The target is a fimbrial assembly protein from Pseudomonas.

Target sequence: MSRETLVMKLFKFVAPLWAMTLTPAFAVNAVHHDLQLSATVKAAEFRVDPIGHWPERTRLTYLPEADDFSEFSRDLDIKSTVGGVQVRQTSNFRLVDENNQVNEELDLLVAISGAGGAGGLVPGDGTPLVLMEAPGWADFNVALWTERAIPPGQRLTPGSYSADLNLLFEVLAP

Starting binder sequence: MEFEYESDDGVKVIIKELNDKKVRLTGIQGDKILVQDVQKPPDFEKSTRMLFRFMYRQFKKAQ

Here is the predicted structure of the unmutated complex.
């Protein structure tokens, strides 16, 4: 039986407040007390908030000496009162050229990490990554970068490449 | 199963499969050691270089 069931039986979500009223009766030998019981159940909360400016679009800088790209990162504030939190990619996160041809020379990765070693690499196949195992409130860093997937000695093919990152954050059922 | 990588600035990362679910990442540079257990990625053997780069970032952030 959940606490939400108890609240719903009392009132349609008007936040009732406890109030105790003392009312003397006419009788000299009695003291009358009116008691109005109220209980408040805090609303369930699950939120994932960007910290700072998250651009809709970003450009990774090419690093000629490494024949690779700079990373991009931003922070999130995650709160859940109802359970742990996990994240998954909901689309293919891979680089494509202007003709929608998949770039096979670069792997594109995303990691989400927090204090105490929370998080890790977000799997590319839609497998979820657990960020919090229980209700909590914490900040996380989201980083994305590239990894060369071509043989040593070969260089990346010149071109313009883009990708879309779609992340779904979910509550883990208790 | 265990893999080892070393960065250009001397951070060694040991990547150890613990079980079906977890991988232990150990970053070492001189007297500094950081250990982090993470969810095992799909296709672990293909993910070891990616885990190295992840652990290197975590190690440098902890400085």
């Amino acid at each position: 039986m959940s606490r939400e069931t108890l609240v719903m039986k009392l009132f349609k979500f008007v936040a009732p407040l406890w109030a105790m009223t003392l009312t003397p009766a006419f009788a000299v030998n009695a003291v009358h007390h009116d008691l109005q019981l109220s209980a408040t159940v805090k609303a369930a909360e699950f939120r994932v908030d960007p910290i700072g400016h998250w651009p809709e679009r970003t450009r990774l800088t090419y690093l000629p000496e490494a024949d690779d790209f700079s990373e991009f990162s931003r922070d999130l504030d995650i709160k859940s009162t109802v359970g742990g939190v996990q994240v998954r990619q909901t689309s293919n996160f891979r680089l494509v050229d202007e003709n929608n041809q998949v770039n096979e020379e670069l792997d594109l990765l995303v990691a989400i990490s927090g204090a105490g070693g929370a998080g890790g690499l977000v799997p590319g196949d839609g497998t979820p990554l657990v960020l919090m195992e229980a209700p909590g409130w914490a900040d996380f860093n989201v980083a994305l970068w590239t990894e060369r997937a071509i043989p040593p000695g070969q260089r990346l093919t010149p071109g313009s490449y883009s990708a879309d990152l779609n992340l779904l954050f979910e509550v883990l059922a208790p | 199963m265990e893999f080892e990588y070393e960065s250009d600035d001397g951070v060694k990362v040991i990547i150890k499969e613990l079980n079906d679910k977890k991988v232990r990442l150990t970053g070492i540079q001189g007297d500094k050691i950081l250990v982090q257990d993470v969810q095992k990625p799909p296709d672990f053997e293909k993910s070891t270089r990616m885990l190295f780069r992840f652990m290197y970032r975590q190690f440098k952030k902890a400085q």

Nothing here is measured in a lab: every structure is predicted, and every effect is judged by a computed score for the interface.

## Candidate 1

Problem: The starting design is the first incumbent, or best design so far. It has no reliable placement on the target, so its contacts are unknown. What does R49->K + F54->T, in the binder's helix, do?

Solution: It brings a predicted loss. Lysine keeps the positive charge, while threonine gives up a large aromatic surface, but neither design is placed well enough to show which change matters.

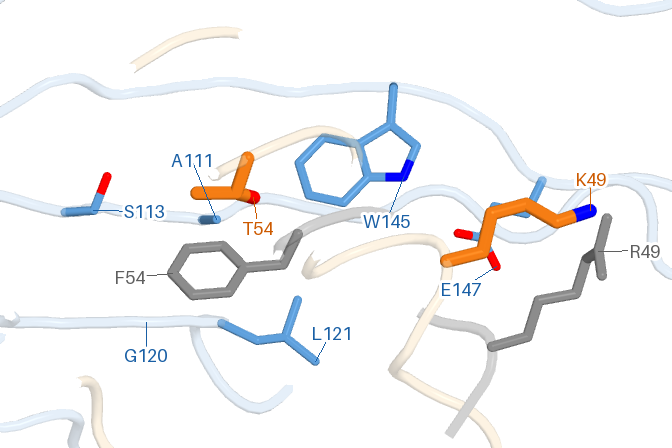
Binder mutations R49->K + F54->T, with old side chains in gray, new ones in orange, and target residues including A111, W145 and E147 in blue. Here and below, any dashes link polar atoms that lie close in one sampled model; the description keeps to bonds found in a majority of the models.

## Candidate 2

Problem: Binder P42 sits in a loop, with no known partner. How does P42->S fare?

Solution: Predicted affinity decreases. Serine may loosen a loop that proline restrains, though there is still no dependable pose against which to check this.

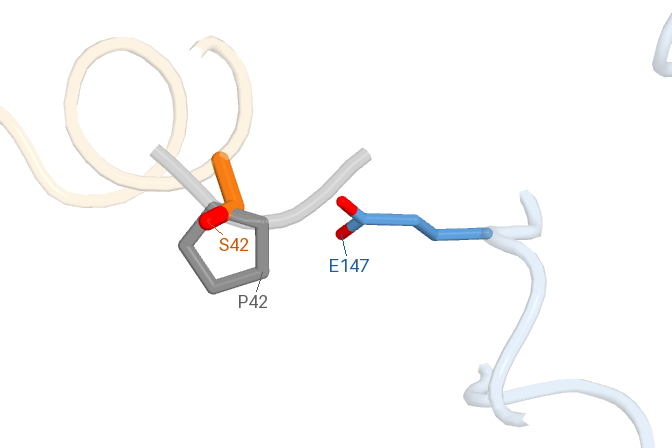
Binder mutation P42->S, with the two binders superposed and target E147 drawn.

## Candidate 3

Problem: L51->K + R57->K puts lysine at two binder helix positions whose contacts are unknown. What follows?

Solution: The candidate is inferior by the score, and its placement stays uncertain. Trading a hydrophobic leucine for a charge could be costly, as could losing arginine's broad hydrogen-bonding group.

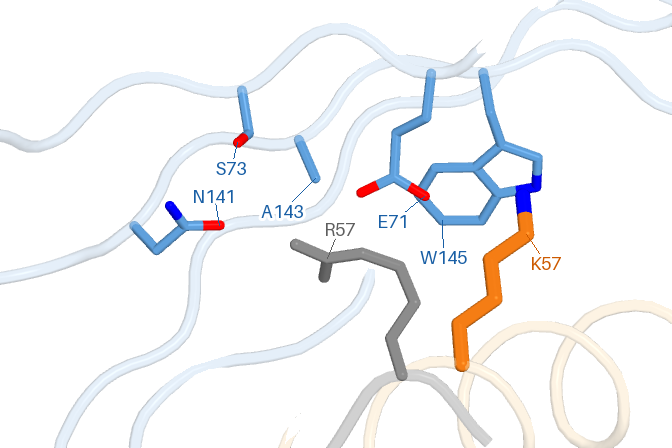
Binder mutation R57->K, with target E71, N141 and W145.

## Candidate 4

Problem: P42->K + Q58->E adds a positive charge to a binder loop and a negative one to the helix. Neither old residue has an established contact. Which way does the prediction move?

Solution: The pair gives a predicted loss. No trustworthy pose emerges, so contacts cannot explain it.

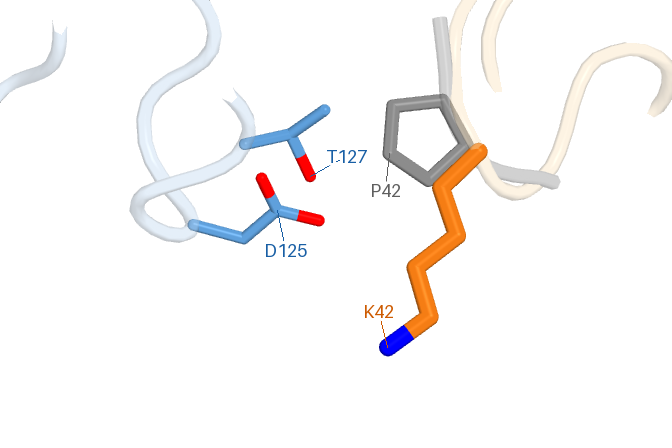
Binder mutation P42->K in superposition, with target D125 and T127.

## Candidate 5

Problem: L51->F replaces a leucine of the binder's helix, its partners undetermined, with a larger aromatic residue. What is the effect?

Solution: Predicted affinity decreases, and the binder remains unplaced. Extra hydrophobic bulk at this position does not appear to be what the starting design lacks.

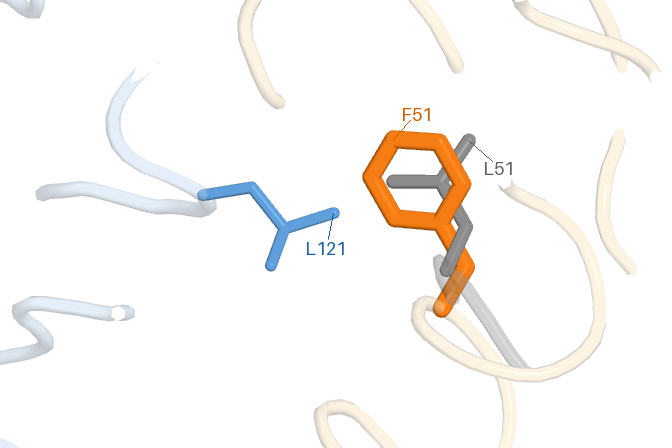
Binder mutation L51->F, with target L121.

## Candidate 6

Problem: Q39, on the binder's fourth strand, has no assigned contact in the incumbent. How does Q39->L compare?

Solution: It is inferior by the score, so the starting design stays the incumbent. Leucine lacks the hydrogen-bonding amide of glutamine, a possible cause that the uncertain poses cannot confirm.

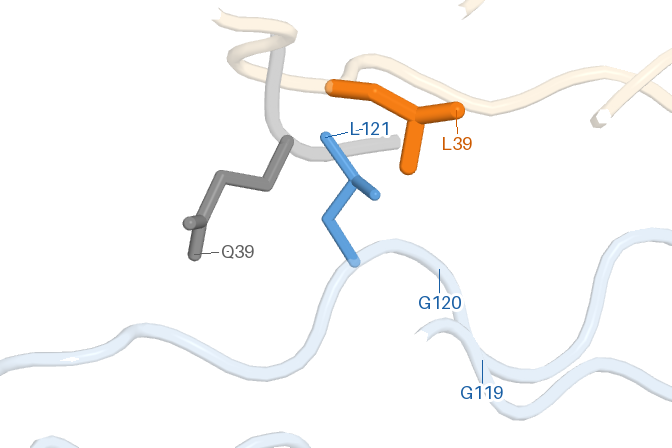
Binder mutation Q39->L in superposition, with target G119, G120 and L121.

## Candidate 7

Problem: Q58->N shortens a side chain on the binder's helix by one carbon and keeps its amide. The glutamine has no known partner. What happens?

Solution: The result is a large predicted gain, and this candidate becomes the incumbent. The binder now takes a well-defined pose, with N58 hydrogen bonding to S113 on a target strand. The shorter amide may sit better against that hydroxyl, although this bond alone hardly explains so great a change.

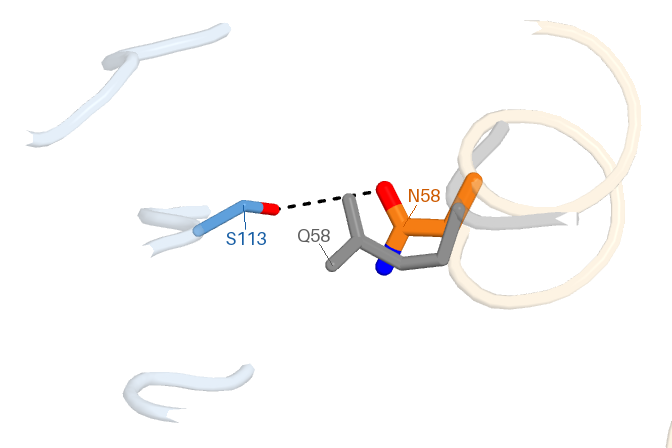
Binder mutation Q58->N, with target S113.

## Candidate 8

Problem: In the incumbent, binder Q39 hydrogen bonds to the backbone of target P128 and V130 and rests against L129. Binder F54 lies over target A111 and G120. What does Q39->K + F54->M do?

Solution: Predicted affinity decreases sharply, and the pose becomes uncertain. Lysine cannot both donate and accept hydrogen bonds as an amide does, and methionine lacks a flat ring to cover small target residues. Either mutation could be responsible.

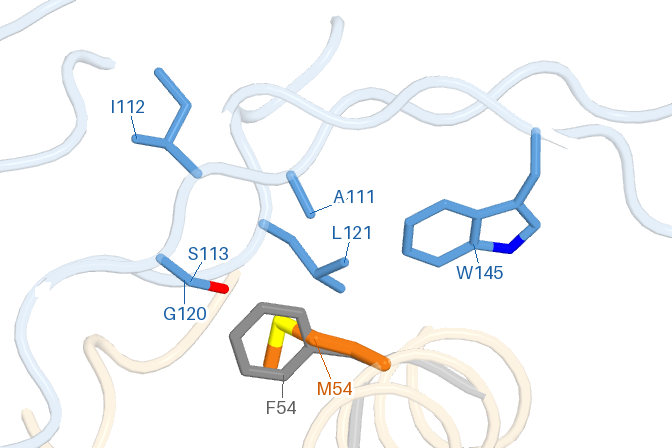
Binder mutation F54->M in superposition, with target A111, S113 and G120.

## Candidate 9

Problem: Binder R49 lies against target E147 and forms a salt bridge with it, while binder N58 hydrogen bonds to target S113. How does R49->K + N58->Y fare?

Solution: It is far inferior by the score and has no reliable placement. Tyrosine may be too bulky beside target S113, or lysine may pair less well with target E147. The two effects are not separated.

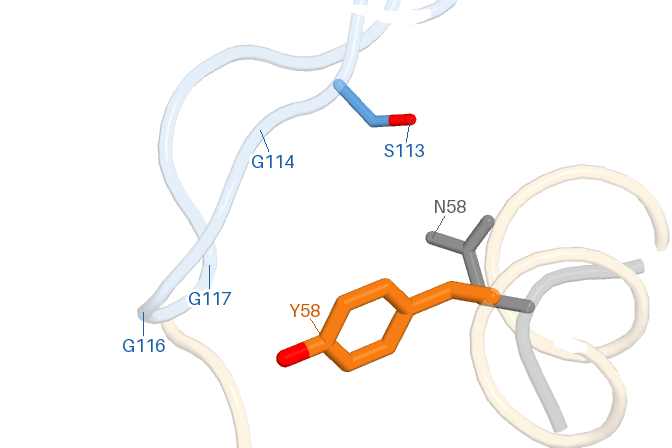
Binder mutation N58->Y, with target S113, G114, G116 and G117.

## Candidate 10

Problem: Q39->D puts a short acid in place of the binder glutamine that bonds to the backbone of target P128 and V130. What is the effect?

Solution: A large predicted loss follows, and the binder is no longer placed with confidence. Aspartate has less reach and no side-chain hydrogen to donate, so it probably cannot reproduce the amide's pairing with the target backbone.

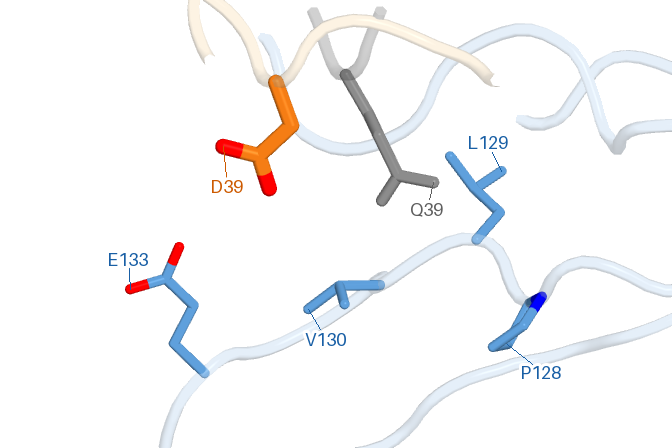
Binder mutation Q39->D in superposition, with target P128, L129, V130 and E133.

## Candidate 11

Problem: Q39->S + N58->E changes both the binder strand residue that meets target P128 to V130 and the helix residue bonded to target S113. How does it compare?

Solution: Predicted affinity decreases greatly, leaving no dependable pose, and the incumbent still carries only Q58->N. Serine may be too short to reach the target backbone, but this pair alone cannot tell its effect from that of the glutamate.

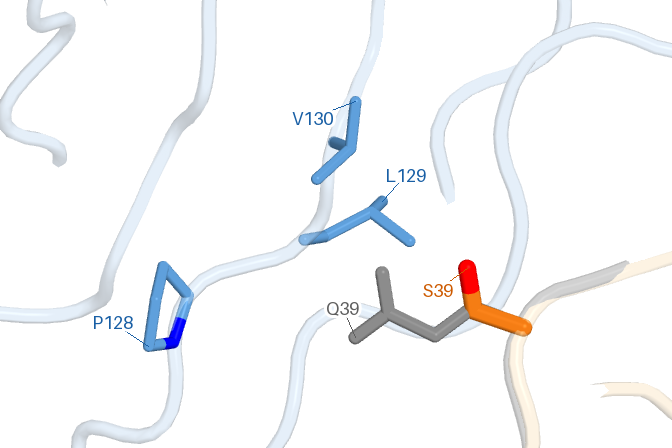
Binder mutation Q39->S in superposition, with target P128, L129 and V130.

## Candidate 12

Problem: On the binder's helix, M50 touches target D107, L109 and L121, and N58 hydrogen bonds to target S113. What does M50->S + N58->E do?

Solution: Predicted affinity increases greatly, and both mutations pass into the new incumbent. Binder S50 still touches target L109 and L121 and adds a hydrogen bond to E147. Binder E58 keeps the bond to target S113.

Neighboring contacts shift too. Binder R49 and R53 give up their salt bridges to target E147, and R53 pairs with target E71 instead. Target S113 gains packing from binder F54 and a hydrogen bond from binder K61. The smaller serine may let the helix settle differently against the target's strands, but neither mutation is tested alone, so the credit belongs to the pair.

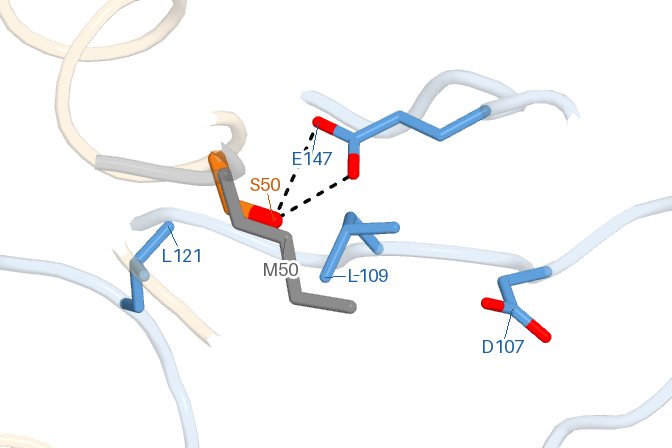
Binder mutation M50->S, with target D107, L109, L121 and E147.

## Candidate 13

Problem: In this incumbent, binder Q39 still bonds to the backbone of target P128 and V130 and leans on L129. How does Q39->L fare in this setting?

Solution: It produces a large predicted loss and an uncertain pose. Leucine could in principle pack against target L129, so the result suggests that hydrophobic contact cannot stand in for the amide's hydrogen bonds.

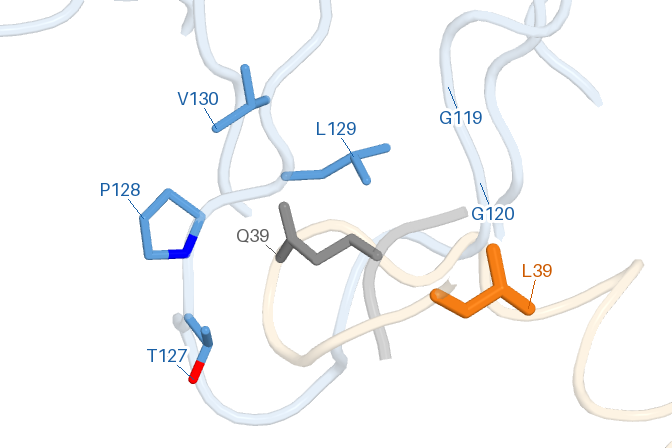
Binder mutation Q39->L in superposition, with target T127, P128, L129 and V130.

## Candidate 14

Problem: Q39->S, now on its own, offers a small hydroxyl where the binder's amide meets the backbone of target P128 and V130. What happens?

Solution: By the score it is far inferior, with no trustworthy placement. Polarity alone seems insufficient without glutamine's reach. The same mutation may therefore account for the loss in candidate 11, especially as the incumbent accommodates E58.

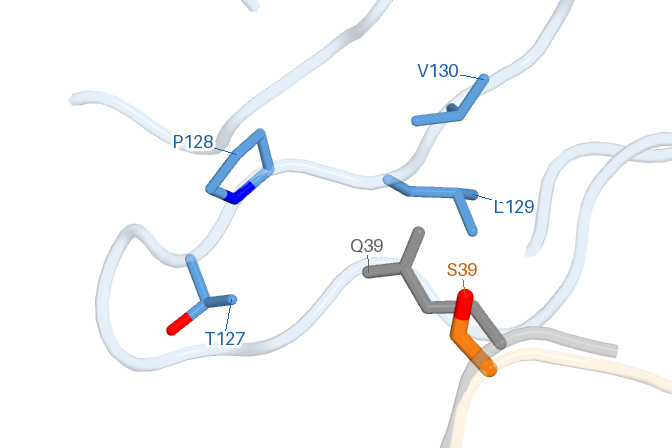
Binder mutation Q39->S, with target T127, P128, L129 and V130.

## Candidate 15

Problem: Binder S47 only grazes target L121, and binder E58 hydrogen bonds to target S113. What follows when S47->V + E58->M makes both helix positions hydrophobic?

Solution: The predicted loss is large, though the pose remains well defined. Binder V47 packs against target L121 and binder M58 against target S113, but the hydrogen bonds to S113 from binder positions 58 and 61 disappear. The new packing probably fails to repay those bonds, although the valine may carry a cost of its own.

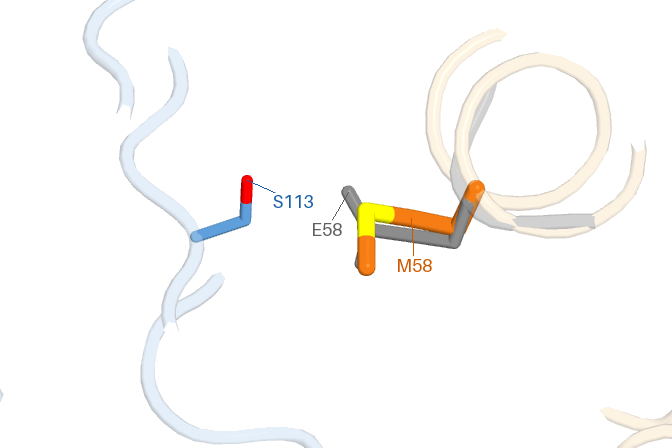
Binder mutation E58->M, with target S113.

## Candidate 16

Problem: P41, in a binder loop, makes only glancing contact with target L121. What is the effect of P41->V?

Solution: Predicted affinity decreases steeply, and the placement becomes unreliable. So slight a contact does not explain the result. Proline may instead shape the backbone that positions nearby binder residues Q39 and P42.

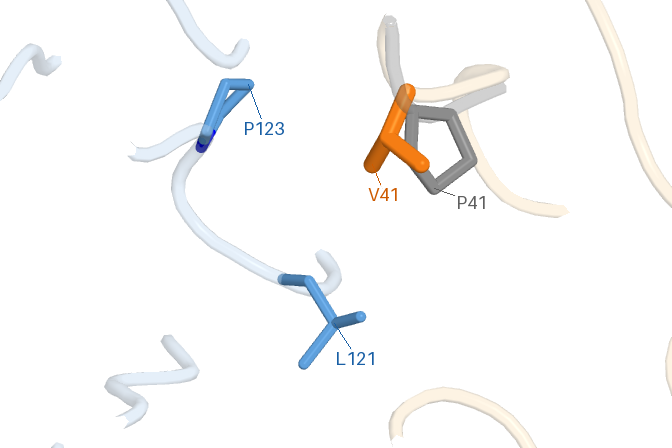
Binder mutation P41->V, with target L121 and P123.

## Candidate 17

Problem: Binder P42 rests against P123 and D125 in a target loop. How does P42->F compare?

Solution: It is far inferior by the score and loses the defined pose, so the incumbent stands. Phenylalanine may crowd the place where the two loops meet, and it also removes proline's restraint on the backbone.

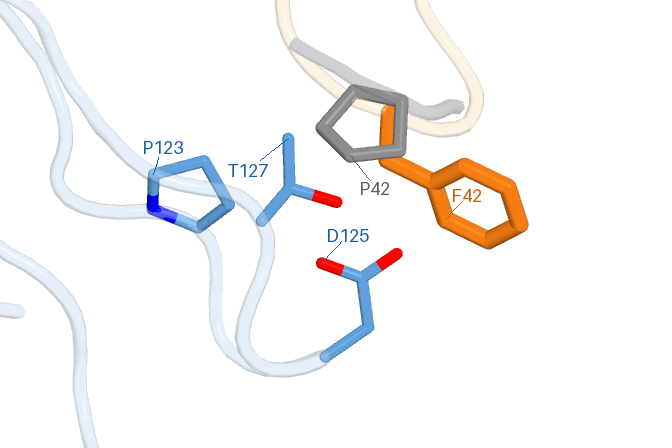
Binder mutation P42->F, with target P123, D125 and T127.

## What the target wants

The best design is candidate 12, which differs from the start by M50->S + Q58->E. It shows a large predicted gain over the starting design, and its interface is modelled with confidence.

Final binder sequence: MEFEYESDDGVKVIIKELNDKKVRLTGIQGDKILVQDVQKPPDFEKSTRSLFRFMYREFKKAQ

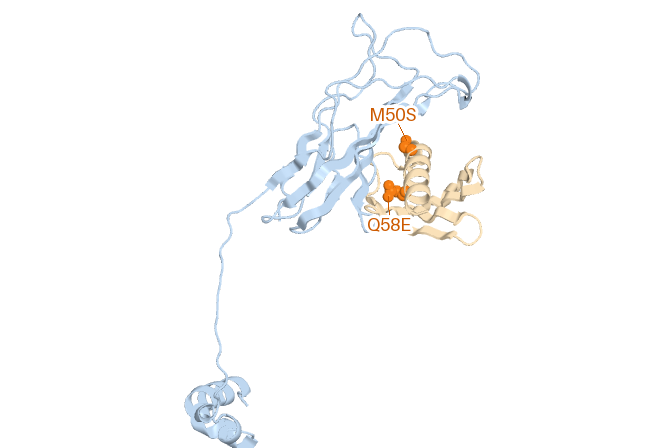
The whole final complex, with the target in pale blue, the binder in pale orange, and the side chains that differ from the start as orange spheres.

The predictions favor glutamine at binder position 39, where its amide reaches the backbone of target P128 and V130. Aspartate, leucine and serine each bring a large predicted loss there once the binder has a defined pose. On the same strand, binder Q36 bonds to the backbone of target G117, and binder V38 covers target G120. In the following binder loop, proline is preferred to every replacement tried at 41 and 42.

Along the helix, the predictions favor a small hydroxyl at 50, bonding to target E147, together with a polar partner for target S113 at 58. Glutamate fills that role alongside S50, and asparagine is far superior to glutamine alongside M50. Binder L51 and F54 supply hydrophobic contact with target L121 and A111, respectively. Binder R53 and R57 form salt bridges with target E71, and binder K61 bonds to target S113. These supporting roles rest mainly on the modelled structure.

The changes to avoid are replacing the binder's Q39 or either loop proline, enlarging L51 to phenylalanine and, on the weaker evidence of paired mutations, putting a bulky or hydrophobic side chain at 58.